The target was a plasmid stabilization protein from Methylococcaceae.

Target sequence: MTKPVRVRPLADTEIDALADYIARDNPHAALRFLEATQQTFDRIREQPGIGSRRYAHLPMLSGLRFWPVEGFEKHLVFYLERENHIDVLRVLHSARNVPMILLNEE

Starting minibinder sequence: NEEAEKEFEEEQEELYEIVEEADNPEELLEKFEETEEIVERVFKSMKKLMSDDFENSKKIVRKMIKIMGRALKKEAEQ

The two are predicted to dock like this:
Amino acid sequence: MTKPVRVRPLADTEIDALADYIARDNPHAALRFLEATQQTFDRIREQPGIGSRRYAHLPMLSGLRFWPVEGFEKHLVFYLERENHIDVLRVLHSARNVPMILLNEE
Amino acid sequence: NEEAEKEFEEEQEELYEIVEEADNPEELLEKFEETEEIVERVFKSMKKLMSDDFENSKKIVRKMIKIMGRALKKEAEQ
Repeated sequence: MTKPVRVRPLADTEIDALADYIARDNPHAALRFLEATQQTFDRIREQPGIGSRRYAHLPMLSGLRFWPVEGFEKHLVFYLERENHIDVLRVLHSARNVPMILLNEE
Repeated sequence: NEEAEKEFEEEQEELYEIVEEADNPEELLEKFEETEEIVERVFKSMKKLMSDDFENSKKIVRKMIKIMGRALKKEAEQ
């Protein structure tokens, strides 16, 4: 059985901000981004082990994985697999200083 | 145009109510089948989800409605 996905408030706000930014130039692309974000949550729910562990060796980031929003490869979904759910912590554009953001804004 | 803006806000509020009242993705899809193609695609992709993830799907639809509303308002101002 798959675990439910729980999106943290900060990640939810980040999805809003990313979609709004995209919509300024292309509202249809923003709609596709939102659709793809949900599809990515579904993919992670079905296969939690798919995400990269690139940052999981850093202090306080043990177990952290990420996977790109499909079709929007520069937008990364950061998550942890918990005992009873999958915790989506952040959704960030890869152009940002991802390690600094993750370590400073737990 | 104040009347157009008021009408738009009322339509947006009605769409939010439909999303909040739905018990599952199939119900939302049925209510929106004659609406925007993108909303229909989103709900079809979520049709497989009979799980806790439905609440996340509702949040995504709300974000889509907000974006569509802003796009329509921008076109009306031009």

All structures and binding changes here came from a computer model's assessment of predicted interfaces, and none was measured.

The first design, Ile38→Tyr/Ser57→Thr, ranked level with the starting binder. Position 38, in the binder's third helix, had no lasting target contact with either side chain. At position 57, in the fourth helix, threonine grazed target Gln38 just as serine had, as might be expected of two small hydroxyl side chains. Hydrogen bonds appeared from binder Ser51 to target Asp42 and from binder Asp53 to the backbone of target Val5, but the starting binder remained the parent sequence.

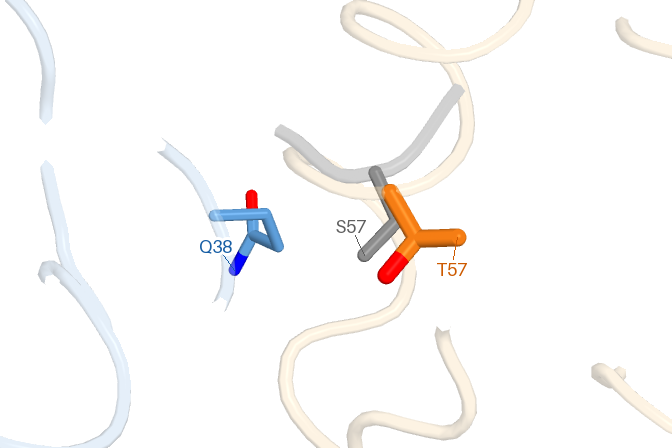
Ser57→Thr beside target Gln38, with the old side chain in gray, the new one in orange and the target in blue. Each close-up shows one of several predicted models, with close polar atoms joined by dashes; some don't hold up in repeat predictions, and the text doesn't count them.

Ile60→Glu was predicted to weaken binding greatly. The isoleucine, in the binder's fourth helix, had rested against target Leu34, and with glutamate the binder could not be placed reliably. A likely reason was the cost of stripping water from a carboxylate to hold it against a hydrocarbon side chain. The swap was dropped.

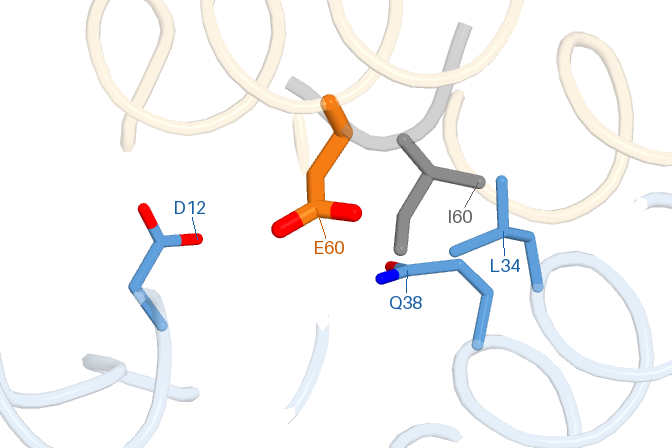
Ile60→Glu with target Asp12, Leu34 and Gln38.

Val42→Met/Ser57→Asp ranked lower than the parent sequence and was also dropped. Binder Val42, in the third helix, had made no consistent target contact, and Ser57 had only brushed target Gln38. The design gave no dependable bound structure, and such sparse earlier contacts did not explain the loss or show which swap caused it.

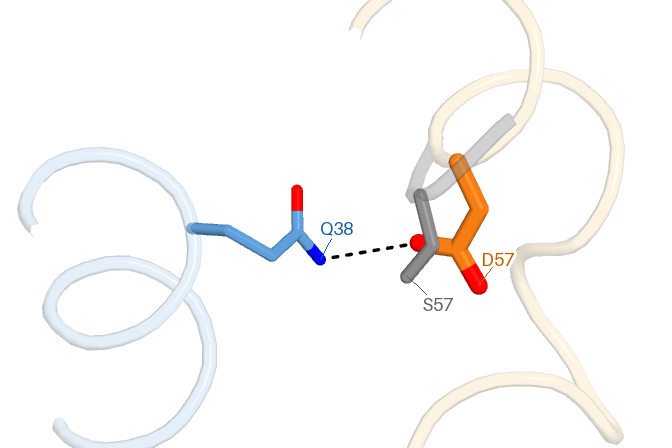
Ser57→Asp next to target Gln38.

Leu49→Tyr/Ile67→Arg was predicted to weaken binding, so the parent sequence stayed. The binder's loop residue Leu49 had only skimmed target Gln38, whereas Ile67, in the fourth helix, had nestled among target Ala19, Ala23, Pro27, Ala30 and Leu31. No clear binding arrangement emerged after the swaps. A long, charged arginine plausibly suited that nonpolar patch poorly, although the tyrosine could have contributed too.

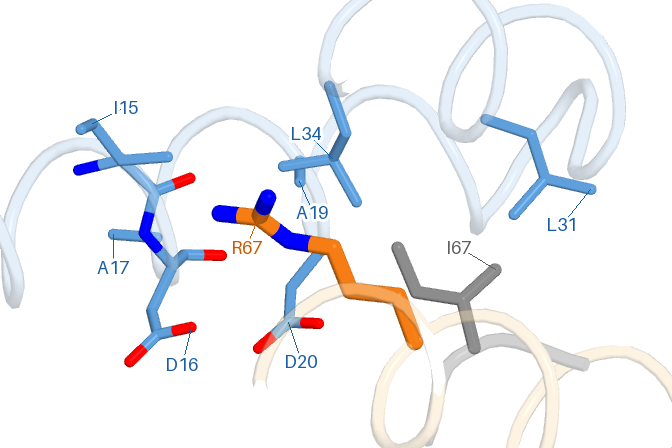
Ile67→Arg overlaid on the parent pose, with target residues including Ala19, Asp20, Leu31 and Leu34.

Ile60→Asn left predicted binding about unchanged and was not kept. Binder position 60 traded its packing against target Leu34 for a hydrogen bond to target Gln38. Other contacts rearranged: binder Leu49 took up packing on target Leu34 as binder Met64 lost it, and binder Ser45 gained a hydrogen bond to target Glu35 while binder Lys63 lost its salt bridge to target Asp16. Tolerance of a neutral amide suggested that glutamate's difficulty here lay in its charge or length more than in polarity.

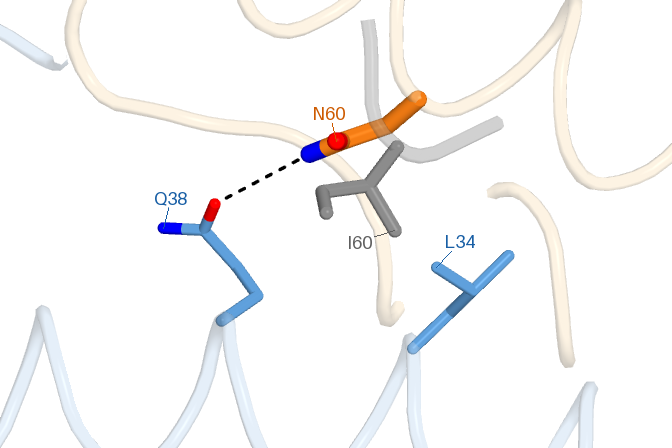
Ile60→Asn with target Leu34 and Gln38.

Met50→Pro/Met68→Leu ranked higher and became the parent sequence. In a binder loop, Pro50 lightly touched target Arg45, where methionine had made no regular contact. In the fourth helix, Leu68 did not maintain the packing that Met68 had made against target Leu31. Binder Asp53 gained a hydrogen bond to the backbone of target Val5. Proline restricts the backbone and may have steadied the loop, but neither swap was tested alone.

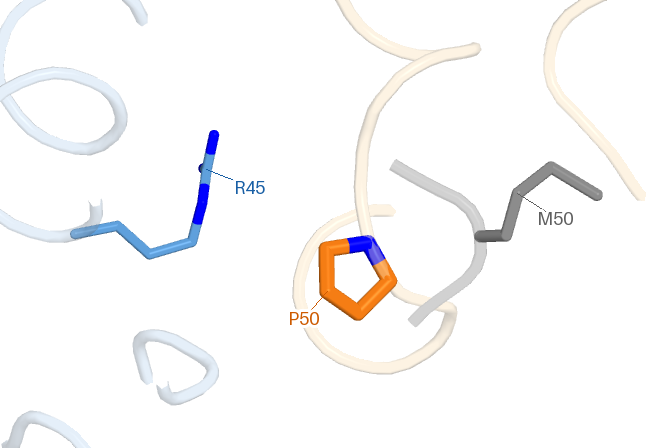
Met50→Pro near target Arg45, with the earlier binder overlaid on the new pose.

With Met64→Val/Ile67→Pro, the design ranked far lower and was discarded. Both positions lay in the binder's fourth helix, where Met64 had covered target Leu31, Leu34 and Glu35, and Ile67 had met target Ala23, Pro27 and Leu31. The model found no convincing placement afterwards. Proline lacks the backbone NH used in helical hydrogen bonding, and valine has less reach than methionine, so either could have disrupted this packing surface.

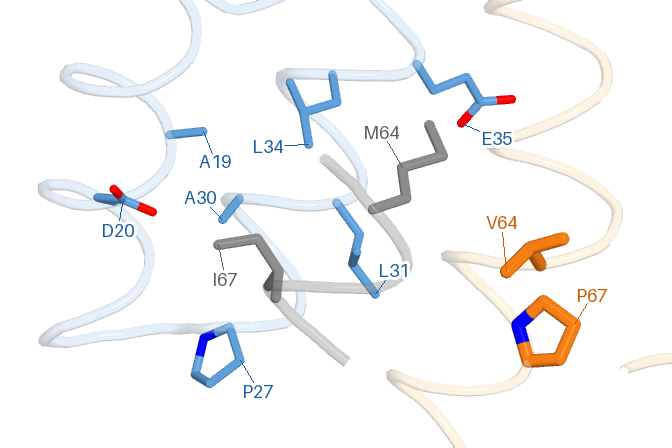
Met64→Val/Ile67→Pro overlaid on the parent pose, with target residues including Pro27, Leu31, Leu34 and Glu35.

Ile38→Gln/Lys66→Arg made no appreciable difference to the ranking, and neither swap was retained. In the current parent sequence, binder Ile38 lay against target Leu31 and Glu35, and glutamine kept only the Leu31 contact. In the fourth helix, Arg66 preserved the lysine's salt bridges to target Asp16 and Asp20 and added packing against Asp16. Either positive side chain appeared to suit this acidic pair.

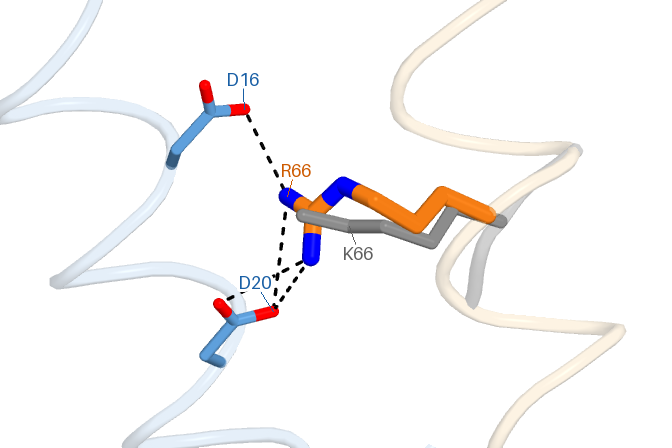
Lys66→Arg with target Asp16 and Asp20.

Asp52→Val/Ile60→Phe was predicted to weaken binding and was set aside. The binder's loop residue Asp52 had leaned on target Pro4 and formed a salt bridge with target Arg6, while Ile60 had contacted target Leu34. The new complex was too uncertain to assign contacts. Valine could not supply the charge pairing, and a rigid phenyl ring may have fitted poorly at position 60, but their effects could not be separated.

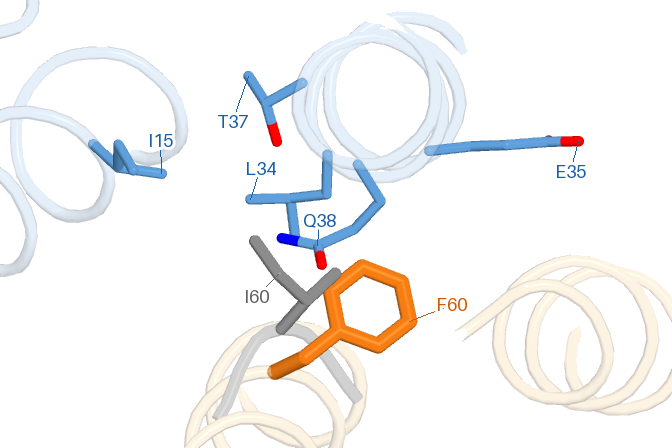
Ile60→Phe among target Ile15, Leu34, Glu35, Thr37 and Gln38.

Gln12→Lys/Leu28→Met was predicted to strengthen binding greatly, and both swaps entered the parent sequence. Position 12, in the binder's first helix, had no persistent target contact before or after. In the second helix, Met28 packed against target Pro27, His28 and Leu31, where leucine had found no regular partner. The binder shifted, bringing its Tyr16 against target Glu35 and its Val19 against target Leu31, with a hydrogen bond from the Val19 backbone to target His28. Binder Asp53 lost its links to target Val5 and Arg45. The flexible methionine may have helped bring the first two helices into the interface, though it was never tested without Lys12.

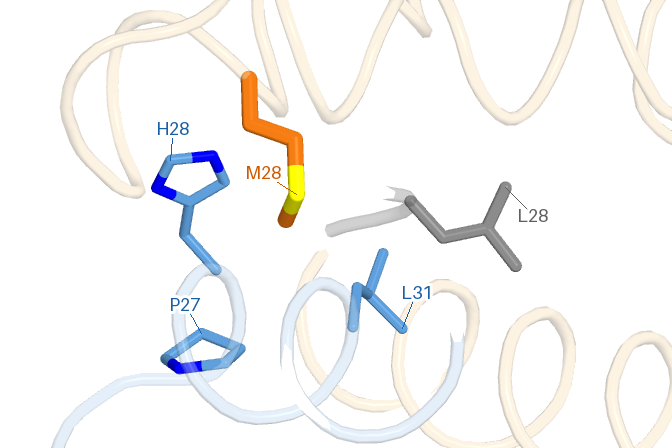
Leu28→Met with target Pro27, His28 and Leu31, the earlier binder overlaid on the new pose.

Asn24→Pro/Lys66→Gln ranked far below this parent sequence and was rejected. Proline removed the binder loop's faint contact with target His28, and neutral glutamine gave up the salt bridges to target Asp16 and Asp20. The binder moved again, gaining contacts through its third helix but losing those just described for Tyr16 and Val19. The missing positive charge was a plausible cause, given that arginine had been tolerated, although proline might also have reshaped the loop.

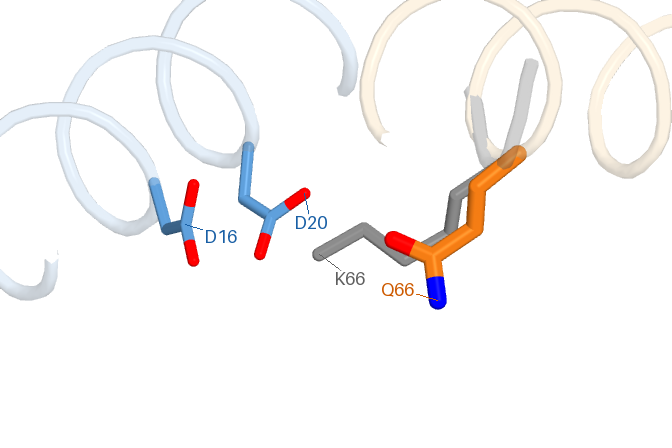
Lys66→Gln with target Asp16 and Asp20.

Asn1→Ser ranked about the same as the parent sequence, which was retained. Neither side chain at the binder's amino terminus engaged the target, consistent with the flat result. Binder Lys63 lost a hydrogen bond to the backbone of target Asp12 at no evident cost.

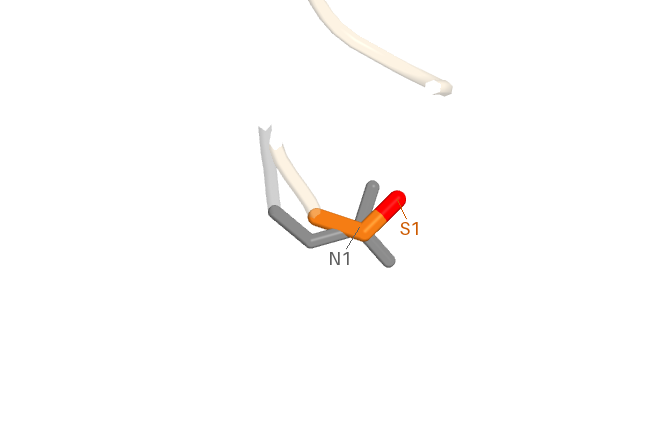
Asn1→Ser, with no target residue near enough to be drawn.

The single swap Asn56→Asp was predicted to strengthen binding and was carried forward. Asparagine, early in the binder's fourth helix, had hydrogen-bonded to the backbone of target Val5. Aspartate instead packed against Val5, hydrogen-bonded to target Gln38 and formed a salt bridge with target Arg45. That glutamine also gained packing from binder Tyr16 and hydrogen bonds from binder Ser57. The new charge pair and polar network apparently outweighed any repulsion from nearby target Asp42.

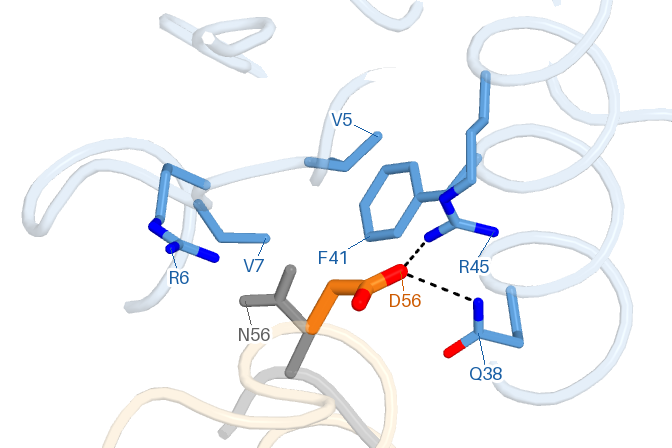
Asn56→Asp with target Val5, Arg6, Val7, Gln38, Phe41 and Arg45.

Lys63→Tyr/Arg70→Glu sharply weakened predicted binding and was not adopted. On the binder's fourth helix, Lys63 had formed salt bridges with target Asp12 and Asp16, hydrogen-bonded to the Asp12 backbone and lain against target Ile15, Asp16 and Leu34. Binder Arg70 had paired with target Asp20. No trustworthy bound structure resulted, probably because the swaps together removed two positive charges and set a negative one opposite a row of aspartates.

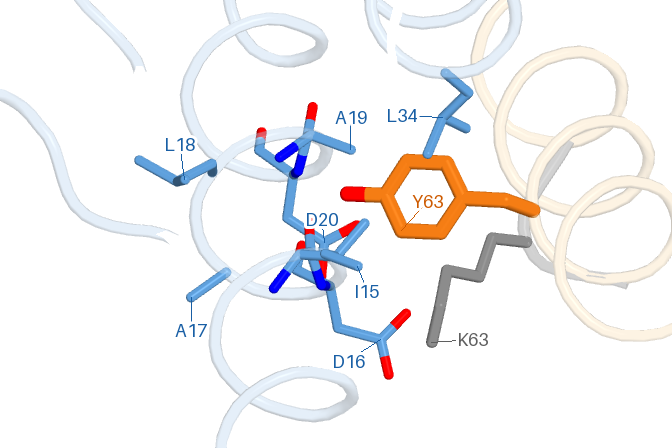
Lys63→Tyr overlaid on the parent pose, with target residues including Ile15, Asp16, Asp20 and Leu34.

Ile67→Val/Ala71→Arg ranked much lower, leaving the parent sequence in place. Binder Ile67 had reached target Ala19, Ala23, Pro27, Ala30 and Leu31, but valine, one carbon smaller, reached only Leu31. A helical turn further on, Arg71 touched target Pro27 as alanine had. Binder Pro25 lost its packing against target Asn26 and Pro27, and binder Tyr16 parted from target Gln38. Either an underfilled nonpolar patch or the arginine's bulk could have been responsible.

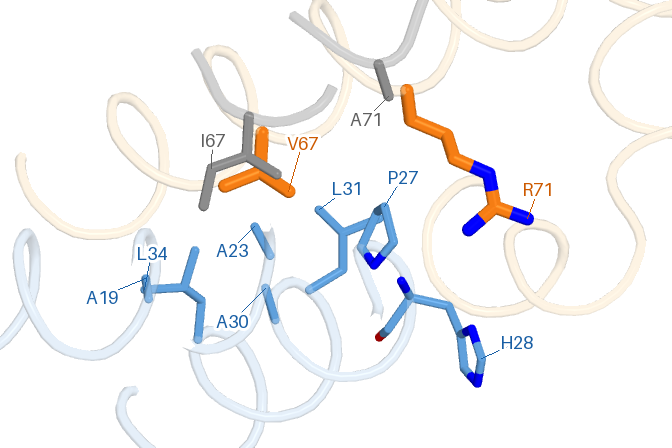
Ile67→Val/Ala71→Arg with target residues including Ala19, Ala23, Pro27, Ala30 and Leu31.

Ala71→Arg alone was also predicted to weaken binding greatly and was discarded. The contact with target Pro27 persisted, but binder Tyr16, Val19 and Ala22 lost their packing against target Gln38, Arg32 and His28, respectively. The large, charged side chain may have kept the first helix and its adjoining loop from seating closely. This swap was thus enough for a large loss, which left the effect of valine at position 67 unresolved.

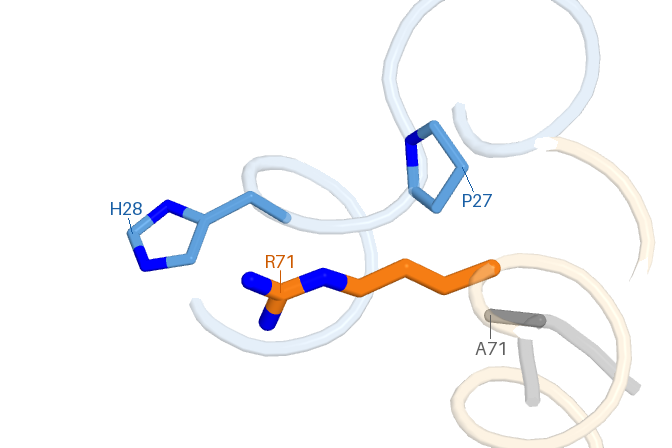
Ala71→Arg beside target Pro27 and His28.

The best design overall carried Gln12→Lys/Leu28→Met/Met50→Pro/Asn56→Asp/Met68→Leu. It ranked far higher than the starting binder, and its interface was predicted with confidence.

Final sequence: NEEAEKEFEEEKEELYEIVEEADNPEEMLEKFEETEEIVERVFKSMKKLPSDDFEDSKKIVRKMIKILGRALKKEAEQ

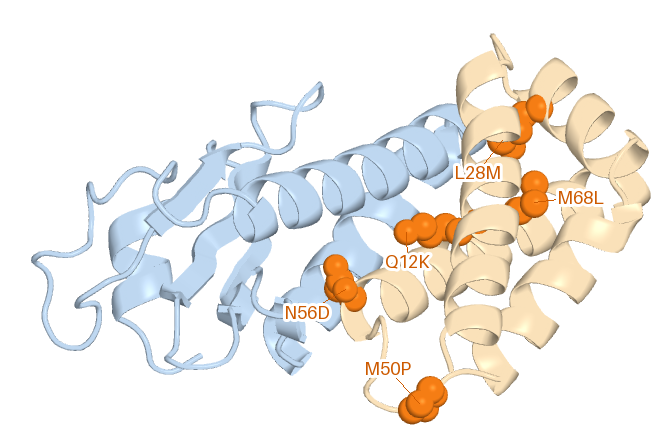
The final complex, with the target in pale blue, the binder in pale orange and side chains that differ from the start as orange spheres.

The predictions favored a binder whose fourth helix combined charge pairing with nonpolar packing. Positive side chains at binder positions 63, 66 and 70 faced target Asp12, Asp16 and Asp20, with lysine or arginine acceptable at 66. Binder Ile60, Met64, Ile67 and Leu68 covered the nonpolar surface around target Leu31 and Leu34, although position 60 also accepted asparagine. Aspartate was preferred to asparagine at 56, within reach of target Gln38 and Arg45, and a small alanine suited 71, beside target Pro27. The highest-ranked designs extended the interface through binder Tyr16, Val19, Pro25 and Met28, whose largely nonpolar side chains lay along the target helix bearing Pro27, His28, Leu31 and Glu35.

The clearest swaps to avoid, by these predictions, were glutamate at binder position 60 and arginine at 71, each tested alone. Paired swaps also argued, less directly, against removing the positive charges at 63, 66 and 70 or placing arginine or proline at 67.